Antibody Fv mutants against a Noviherbaspirillum DUF1488 family protein

The starting design is an antibody Fv that sits across a strand and a helix of its target, a DUF1488 family protein from Noviherbaspirillum (possibly one domain of it). All structures and binding effects described here are calculated, with no measurement behind them.

Target: MANAQTVNARNPGLWISIKINADEFVVLLSDEALRKRFMDQSVGATPRAAYRKHRKLIDEVARRKFLQGCPRPITVGVDDFN

Starting design: VH: QVQLVQSGAEVKKPGSSVKVSCKASGGSISKHAISWVRQAPGQGLEWMGWIIPSEDIANYAQKFQGRVIITADESSNTAYMELNSLKSEDTAVYYCAKNQKLYSDSSSNFLTLTFGIWGQGTMVTVSS VL: DIVLTQTPLSLPVSLGDQASISCRSSQSLLDSDGDIYLHWYLQKPGQSPKLLIYKISNRASGVPDRFSGSGSGTDFTLKISRVEAEDLGVYFCSQSYGFESVTFGAGTKLELK

Structure prediction before any mutation:
């Protein structure tokens, strides 16, 4: 099996880690998703505050993408929230 | 008890490249951030970037973007740092470091870069 | 970029002394969410750095309780209550804002008088 190439992950957004049972993975929450979907609802107006306030929903989306086998790293964007 | 052992010292000419290896024992590097940090003689520390092998993702300090390539081989439990287009100011000791626990038990899931285990360092001398 | 300024650059001590090392950042390290990613490392002569304190005040595994960290905003302090011979070396503060930016102070050399 050819080794996976390292991907430069310098992307705008917030990096978090999430656990599912014995598995742990990193997630990039795009700046666009946080600003468009969650910061208008968040009076505190920072990406970290928006994530903390909506953590349950955002984590569930990230877990779903991981379980669906989406390419790593798992990225959560605007389109992941209808 | 994780240990990081790096490849030996190198002497290089300006314009060439160097590739330093960092082999881990006592634990897997797969789900951890492995960083590279350098220290010029008599100088402080300078972070170059990190890799998380299981995520197939690397991130580089802006100063080194385009010149540094950080890779890992999970089957040999080894991380690598390649620095291209060497200049005399690249003369330094190059360290690999494993992040302290990547995942937090706190109420936040935010990643933080704290270098808990360090390799012994690899001297790279670039002489014209 | 965030600049970390350490004072003093050299700190001569006798064994058993208290020691205090300052690290000042060019801008507040306080995230709007209250998280501060300020860490301390010790590098002994001829050795690799070793993590002492992470996130201001948390001692790394195996670090004696004579080491303590404190601070907020832009001003941070590492204290050693009773200096021992094994504590001699260069101390670096470090910040890791947004996990994508890591900078280090220039170091403080703790040395015998």
């Amino acid at each position: 099996m050819a080794n996976a190439q390292t991907v430069n992950a310098r992307n705008p957004g917030l990096w978090i880690s999430i656990k599912i049972n014995a598995d742990e993975f990193v997630v990039l929450l795009s700046d666009e998703a946080l600003r468009k979907r969650f910061m208008d609802q968040s009076v505190g107006a920072t990406p970290r505050a928006a994530y903390r306030k909506h953590r349950k929903l955002i984590d569930e989306v990230a877990r779903r993408k991981f379980l669906q086998g989406c390419p790593r790293p798992i990225t959560v964007g605007v389109d992941d929230f209808n | 008890q994780v240990q990081l052992v790096q490849s030996g010292a190198e002497v290089k000419k300006p314009g060439s490249s160097v590739k330093v290896s960092c082999k881990a024992s006592g634990g897997s590097i797969s789900k951890h951030a492995i960083s590279w940090v350098r220290q010029a003689p008599g100088q402080g520390l300078e972070w170059m970037g990190w890799i998380i092998p299981s995520e197939d993702i690397a991130n580089y300090a802006q100063k080194f973007q385009g010149r540094v390539i950080i890779t890992a081989d999970e089957s040999s439990n080894t991380a690598y740092m390649e620095l291209n287009s060497l200049k005399s100011e690249d003369t330094a000791v190059y360290y690999c470091a494993k992040n302290q626990k990547l995942y937090s038990d706190s109420s936040s899931n935010f990643l933080t870069l704290t270098f808990g285990i360090w390799g012994q360092g690899t001297m790279v001398t670039v002489s014209s | 970029d965030i600049v970390l300024t350490q004072t003093p650059l050299s700190l001569p001590v006798s064994l058993g002394d208290q020691a205090s090392i300052s690290c000042r950042s060019s801008q507040s390290l306080l995230d709007s969410d209250g998280d501060i990613y300020l860490h301390w490392y010790l590098q002994k002569p001829g050795q690799s750095p070793k993590l002492l304190i992470y996130k201001i005040s948390n001692r790394a595994s195996g670090v004696p309780d004579r080491f303590s960290g404190s601070g907020s905003g832009t001003d941070f302090t590492l204290k050693i209550s009773r200096v021992e011979a094994e504590d001699l070396g260069v101390y670096f503060c470090s910040q890791s804002y947004g996990f994508e930016s890591v900078t280090f102070g220039a170091g403080t050399k703790l040395e015998l008088k």

Heavy- and light-chain residues carry the prefixes H: and L:, target residues carry none, and each chain is numbered sequentially. CDR-H2 follows the target's N-terminal segment, CDR-H3 lies between the Trp15 strand and the Tyr51 helix, and CDR-L1 aspartates meet Arg48 and Arg52. Each mutant is built from, and compared with, the best design so far.

The first mutant changes H:phenylalanine 110 to methionine and L:aspartate 33 to phenylalanine. H:Phe110 nestles among Leu14, Ile16, Arg48, Tyr51 and Arg52, while L:Asp33 forms a salt bridge with Arg52. Predicted binding is about the same. The bridge goes, but methionine retains Leu14, Arg48 and Tyr51, perhaps enough to anchor the loop.

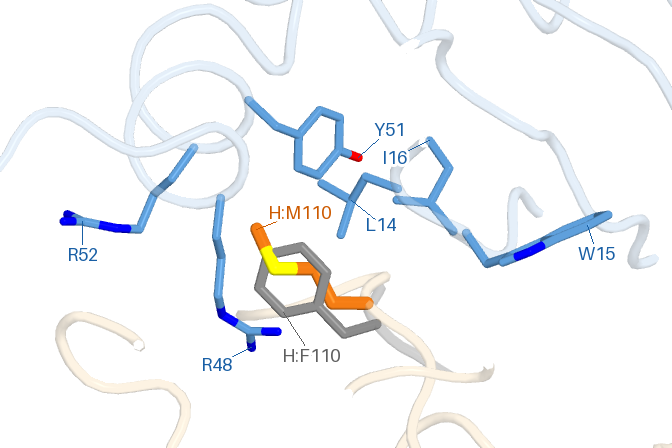
H:phenylalanine 110 to methionine near Leu14, Arg48 and Tyr51, with the old side chain gray, the new one orange and target residues blue. Each close-up shows one of several predicted models, with close polar atoms joined by dashes; a bond that most other predictions lack is treated as absent in the text.

In CDR-H2, H:isoleucine 52 to aspartate is paired with H:isoleucine 57 to glycine. The former grazes Val26, and the latter rests on Ala9, Trp15 and Pro73. This mutant is predicted to bind far more weakly, and no reliable pose emerges. Adding charge and removing a side chain probably spoils a hydrophobic patch.

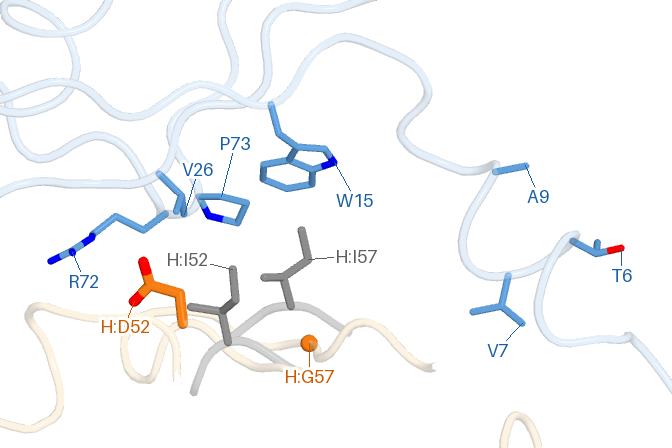
H:isoleucine 52 to aspartate and H:isoleucine 57 to glycine, with Trp15, Val26 and Pro73.

H:serine 107 to proline comes with L:phenylalanine 99 to valine. The serine's backbone hydrogen-bonds to Arg55, and the phenylalanine leans on Trp15. The predicted affinity hardly moves. Both contacts survive, suggesting that neither requires the original side chain.

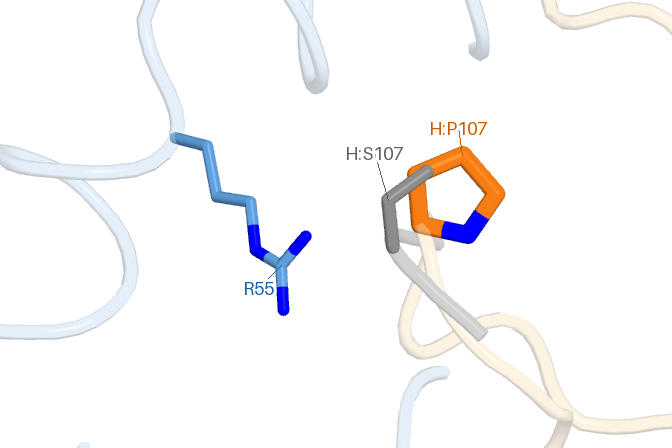
H:serine 107 to proline, beside Arg55.

H:threonine replaces serine at position 54, which has no lasting target contact. The mutant is predicted to bind about as before. Threonine only brushes Arg72, probably too lightly to matter.

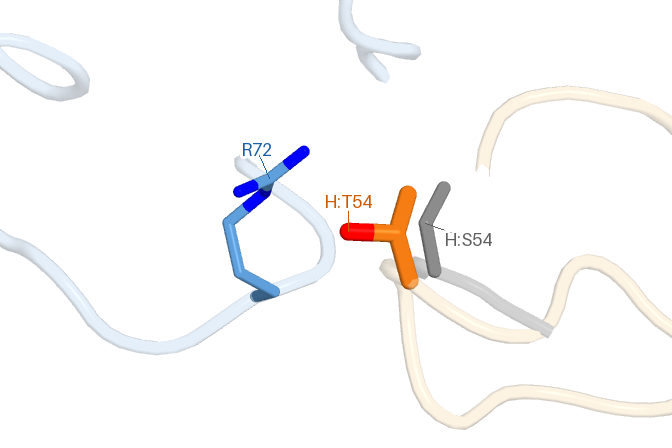
H:serine 54 to threonine, beside Arg72.

Next come H:alanine 58 to threonine and H:tyrosine 103 to arginine. The alanine touches Thr6 and pairs its backbone with Val7 and Ala9; the tyrosine covers Ser17 and Glu24. Predicted binding stays level. Threonine loses the backbone bonds, and arginine touches Glu24 but nears the like-charged Arg55. These contacts do not explain the tolerance.

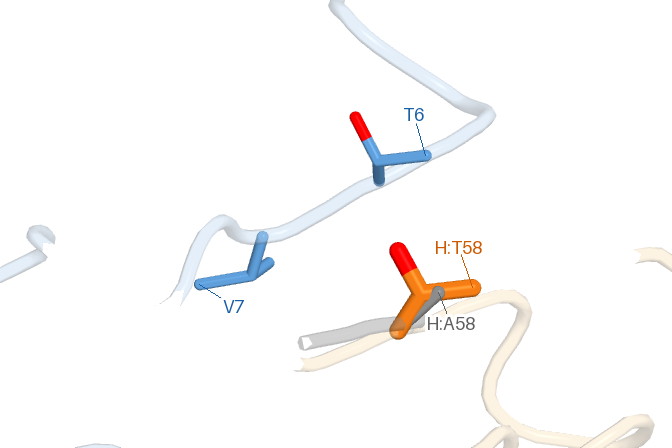
H:alanine 58 to threonine, with Thr6 and Val7.

H:isoleucine 57 to valine and H:serine 107 to aspartate alter the contact with Ala9, Trp15 and Pro73 and the residue whose backbone binds Arg55. The pair is predicted to bind more tightly and becomes the best design so far. Valine lies against Val7 and Pro73, CDR-H2 now pairs with Gln5, and aspartate keeps the Arg55 bond. An acid may suit this arginine-rich helix, but neither mutation is tested alone.

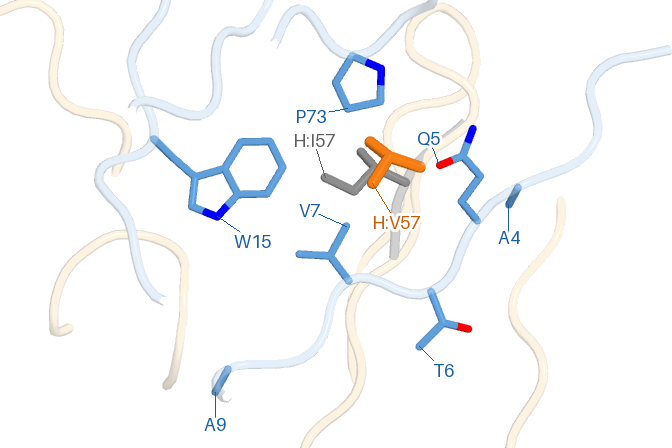
H:isoleucine 57 to valine, with Val7, Trp15 and Pro73.

H:glutamate 55 to asparagine is combined with H:valine 57 to tyrosine. The glutamate bridges to Arg72 and hydrogen-bonds to the Val26 backbone, while the valine touches Val7 and Pro73. Weaker binding is predicted. The pose shifts, both new residues meet Trp15, and the Gln5 pairing disappears. Lost charge, added bulk or both could be responsible.

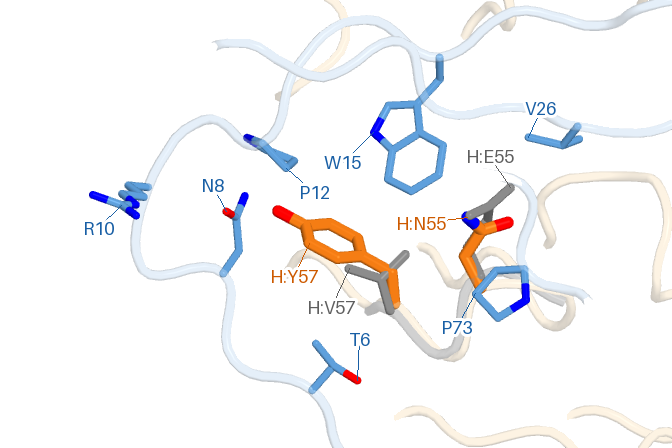
H:glutamate 55 to asparagine and H:valine 57 to tyrosine near Trp15 and Pro73, with the old binder overlaid on the new pose.

H:alanine 58 to valine, made alone, affects a residue whose backbone pairs with Gln5 and Val7. The mutant is predicted to bind no differently. Valine gains Thr6 and keeps the Val7 bond but loses Gln5, possibly an even trade.

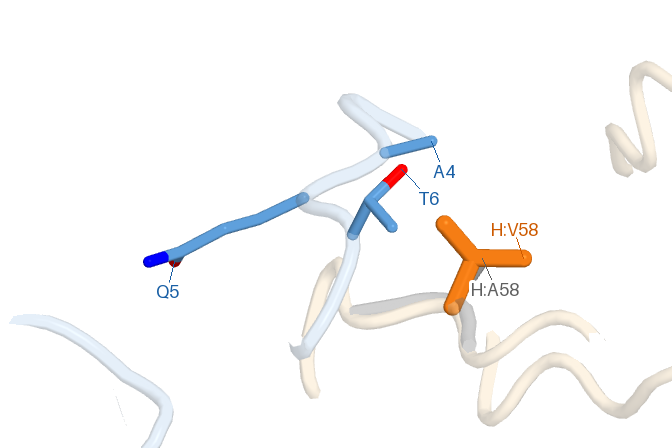
H:alanine 58 to valine, with Ala4, Gln5 and Thr6.

H:lysine 31 to arginine and L:tyrosine 97 to tryptophan involve a salt bridge to Asp23 and a ring against Arg48. Predicted affinity is essentially unchanged. Arginine preserves the bridge and adds a bond to the Glu24 backbone, while tryptophan only skims Arg48. Either positive side chain seems to serve Asp23.

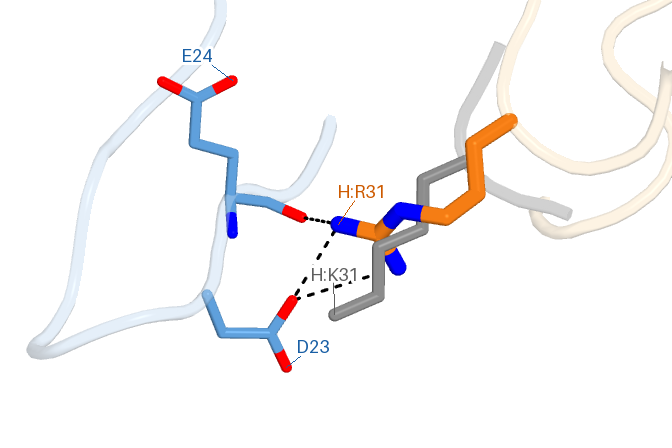
H:lysine 31 to arginine, with Asp23 and Glu24.

Within CDR-H3, H:aspartate 107 to arginine accompanies H:phenylalanine 110 to tyrosine. The aspartate's backbone binds Arg55, and the ring sits between Leu14 and the helix. The result is a predicted tie. The Arg55 bond survives charge reversal, which argues against an essential acid here. Tyrosine hydrogen-bonds to the Arg48 backbone but gives up Ile16 and Arg52.

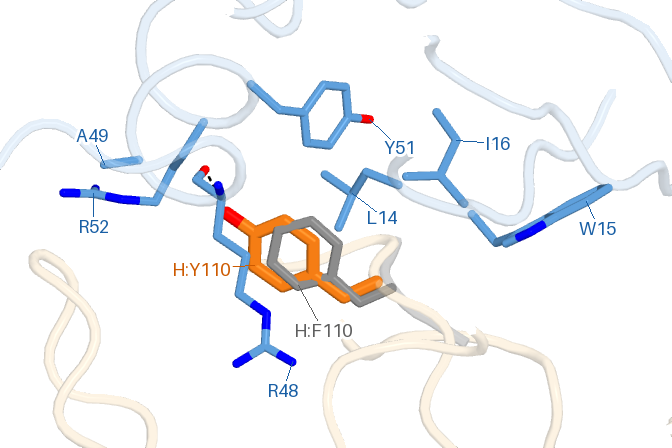
H:aspartate 107 to arginine is not drawn; H:phenylalanine 110 to tyrosine appears with Leu14, Arg48 and Tyr51.

The light chain receives L:aspartate 35 to threonine and L:tyrosine 97 to isoleucine, at residues that graze Arg52 and rest on Arg48, respectively. Binding is expected to be much the same. Both contacts fade, but L:Ser32 and L:Tyr37 form hydrogen bonds to those arginines and may compensate.

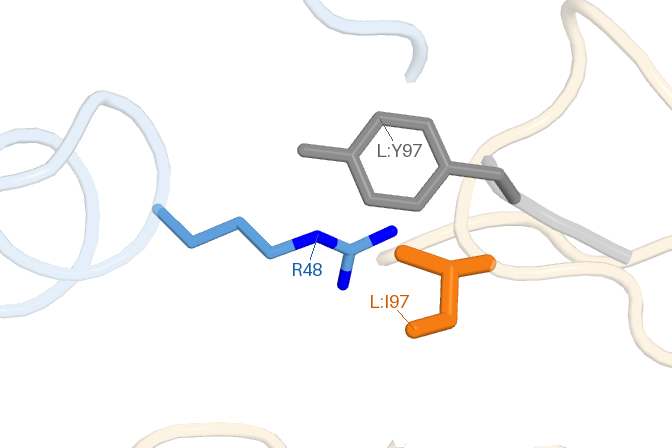
L:tyrosine 97 to isoleucine, beside Arg48.

H:valine 57 to leucine lengthens the side chain lying on Val7 and Pro73. This is predicted to bind about equally well. Leucine also reaches Trp15 while H:Trp50 loses it, so one hydrophobic contact may simply replace another.

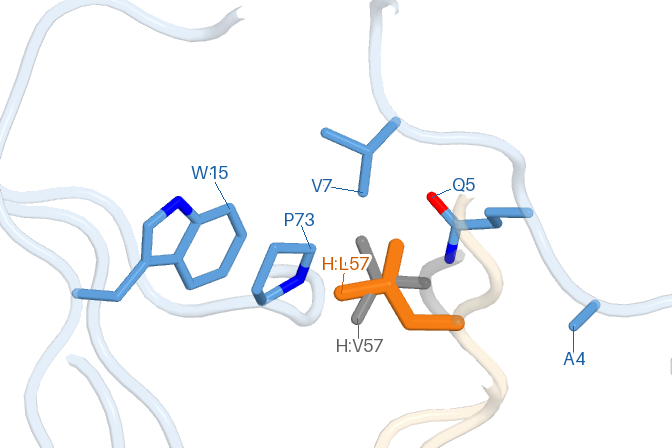
H:valine 57 to leucine, with Val7, Trp15 and Pro73.

H:glutamate 55 to asparagine returns, now with H:alanine 58 to asparagine. The original residues hold Arg72 and Val26, and the Gln5 and Val7 backbone, respectively. The mutant is predicted to bind much more weakly and has no dependable pose. Both mutants carrying H:Asn55 fare poorly, which implicates the lost glutamate without isolating it.

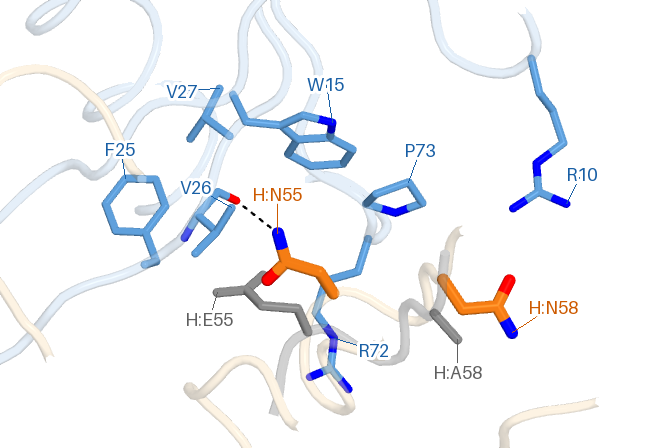
H:glutamate 55 to asparagine and H:alanine 58 to asparagine, with Val26, Arg72 and Pro73.

H:asparagine 59 to histidine joins L:phenylalanine 99 to leucine. The asparagine lightly touches Val7 and Asn8, and the phenylalanine contacts Trp15. No real change in binding is predicted. Histidine stays peripheral, near Asn8 and Arg10, and leucine keeps Trp15, so an aliphatic side chain appears sufficient there.

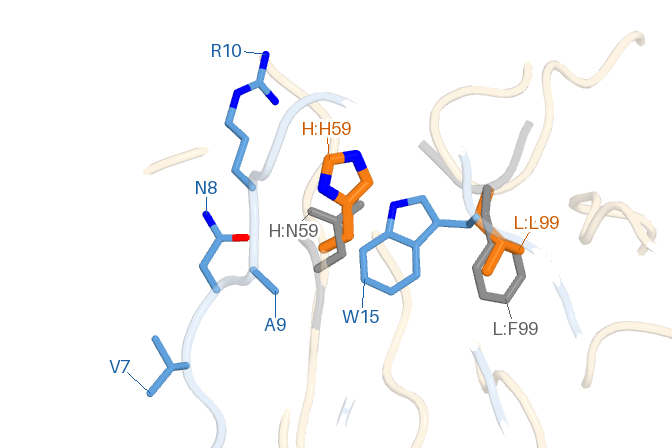
H:asparagine 59 to histidine and L:phenylalanine 99 to leucine, with Asn8, Arg10 and Trp15.

Another mutant carries H:asparagine 109 to tryptophan and H:leucine 111 to histidine. These residues pair their backbones with Ser17 and Trp15; the asparagine also bonds to Tyr51 and Asp59, and the leucine contacts Trp15, Ile16, Ser17 and Val26. It is predicted to bind more weakly. The pose moves, taking tryptophan to Ile18, Asp59 and Arg63 and histidine to Arg55 and Asp59. Losing the strand pairing and the leucine's hydrophobic seat is the likely cost.

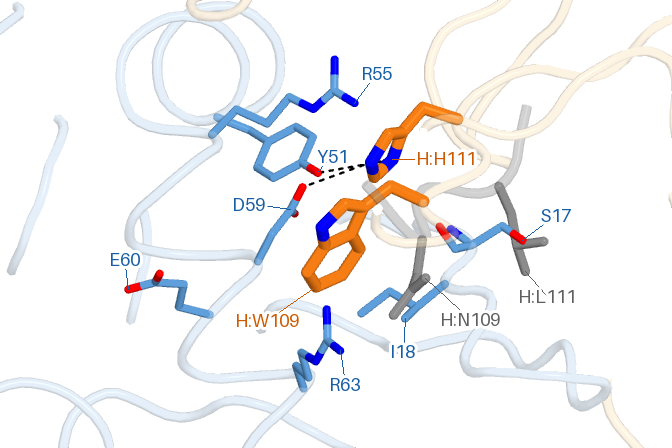
H:asparagine 109 to tryptophan and H:leucine 111 to histidine near Arg55, Asp59 and Arg63, with the old binder overlaid on the new pose.

H:isoleucine 29 to phenylalanine, at a position without steady target contact, is tried with H:alanine 58 to valine, where the backbone pairs with Gln5 and Val7. Tighter binding is predicted, and both mutations are carried forward. Valine keeps both pairings and touches Ala4 and Thr6. Because it was neutral alone, H:Phe29 may help indirectly, though it still makes no steady contact.

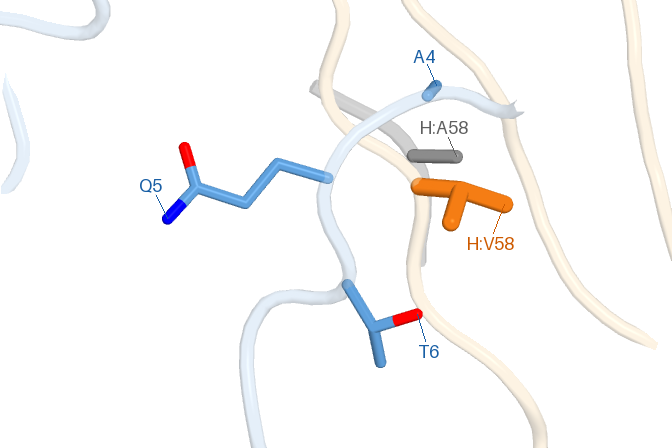
H:alanine 58 to valine, shown with Ala4, Gln5 and Thr6.

H:glutamine 100 to proline is paired with L:tyrosine 37 to valine. The glutamine has no persistent target contact, whereas the tyrosine lies against Arg48. This combination is predicted to bind more weakly. Neither new residue holds the target, and the L:Asp35 bridge to Arg52 is lost. The light chain's grip probably loosens, although proline could also distort CDR-H3.

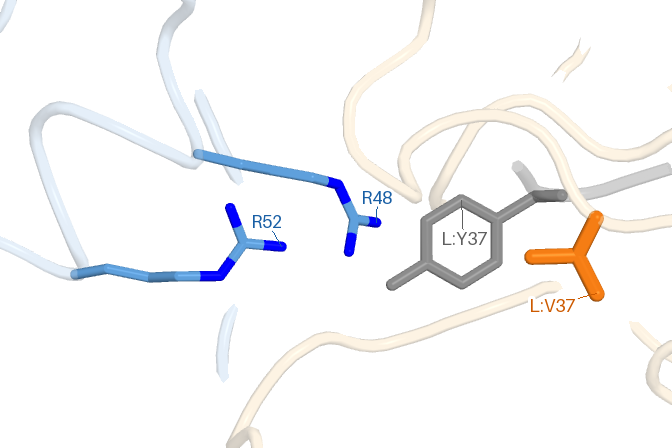
L:tyrosine 37 to valine, with Arg48 and Arg52.

H:asparagine 109 to tyrosine changes a residue that now holds only the Ser17 backbone. The mutant is predicted to bind more tightly and is kept. Tyrosine preserves that pairing, lies across Ser17 and Glu24, and hydrogen-bonds to Glu24. This lone mutation probably works by adding side-chain contact without disturbing the strand.

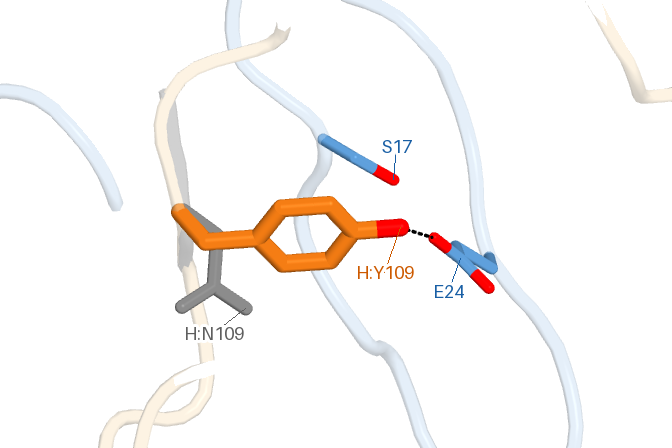
H:asparagine 109 to tyrosine, with Ser17 and Glu24.

That mutant is the best overall, carrying H:Phe29, H:Val57, H:Val58, H:Asp107 and H:Tyr109. It is predicted to bind far more tightly than the starting design, with a confidently modelled interface.

Final design: VH: QVQLVQSGAEVKKPGSSVKVSCKASGGSFSKHAISWVRQAPGQGLEWMGWIIPSEDVVNYAQKFQGRVIITADESSNTAYMELNSLKSEDTAVYYCAKNQKLYSDSDSYFLTLTFGIWGQGTMVTVSS VL: DIVLTQTPLSLPVSLGDQASISCRSSQSLLDSDGDIYLHWYLQKPGQSPKLLIYKISNRASGVPDRFSGSGSGTDFTLKISRVEAEDLGVYFCSQSYGFESVTFGAGTKLELK

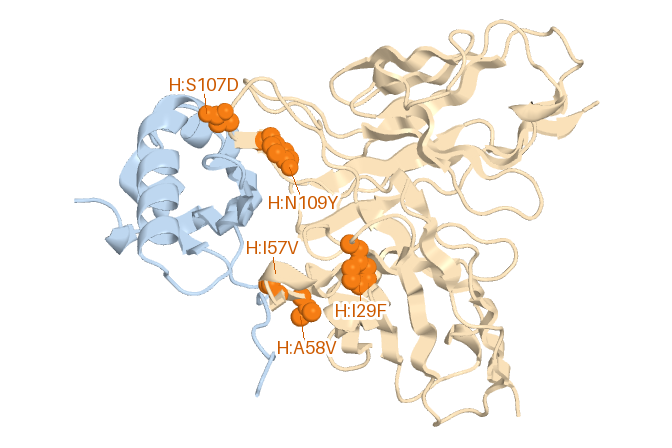
The final complex, with the target pale blue, the binder pale orange and side chains that differ from the start as orange spheres.

The predictions favor a CDR-H3 that pairs with the Trp15 and Ser17 backbone, with tyrosine at H:109 reaching Glu24, a large hydrophobic or aromatic residue at H:110 against the helix, and leucine at H:111. H:107 tolerates varied side chains, though its aspartate bridges to Arg63 in the final model. In CDR-H2 they favor glutamate at H:55 for Arg72 and aliphatic residues at H:52, H:57 and H:58. Around these, the models place a positive H:31 by Asp23, a hydrophobic L:99 on Trp15, and L:Tyr37 and the CDR-L1 aspartates against Arg48 and Arg52.

The predictions disfavor removing H:Glu55, putting charge at H:52, glycine or tyrosine at H:57, tryptophan at H:109 with histidine at H:111, and proline at H:100 with valine at L:37. Each of these warnings comes from a double mutant, so the individual costs remain uncertain.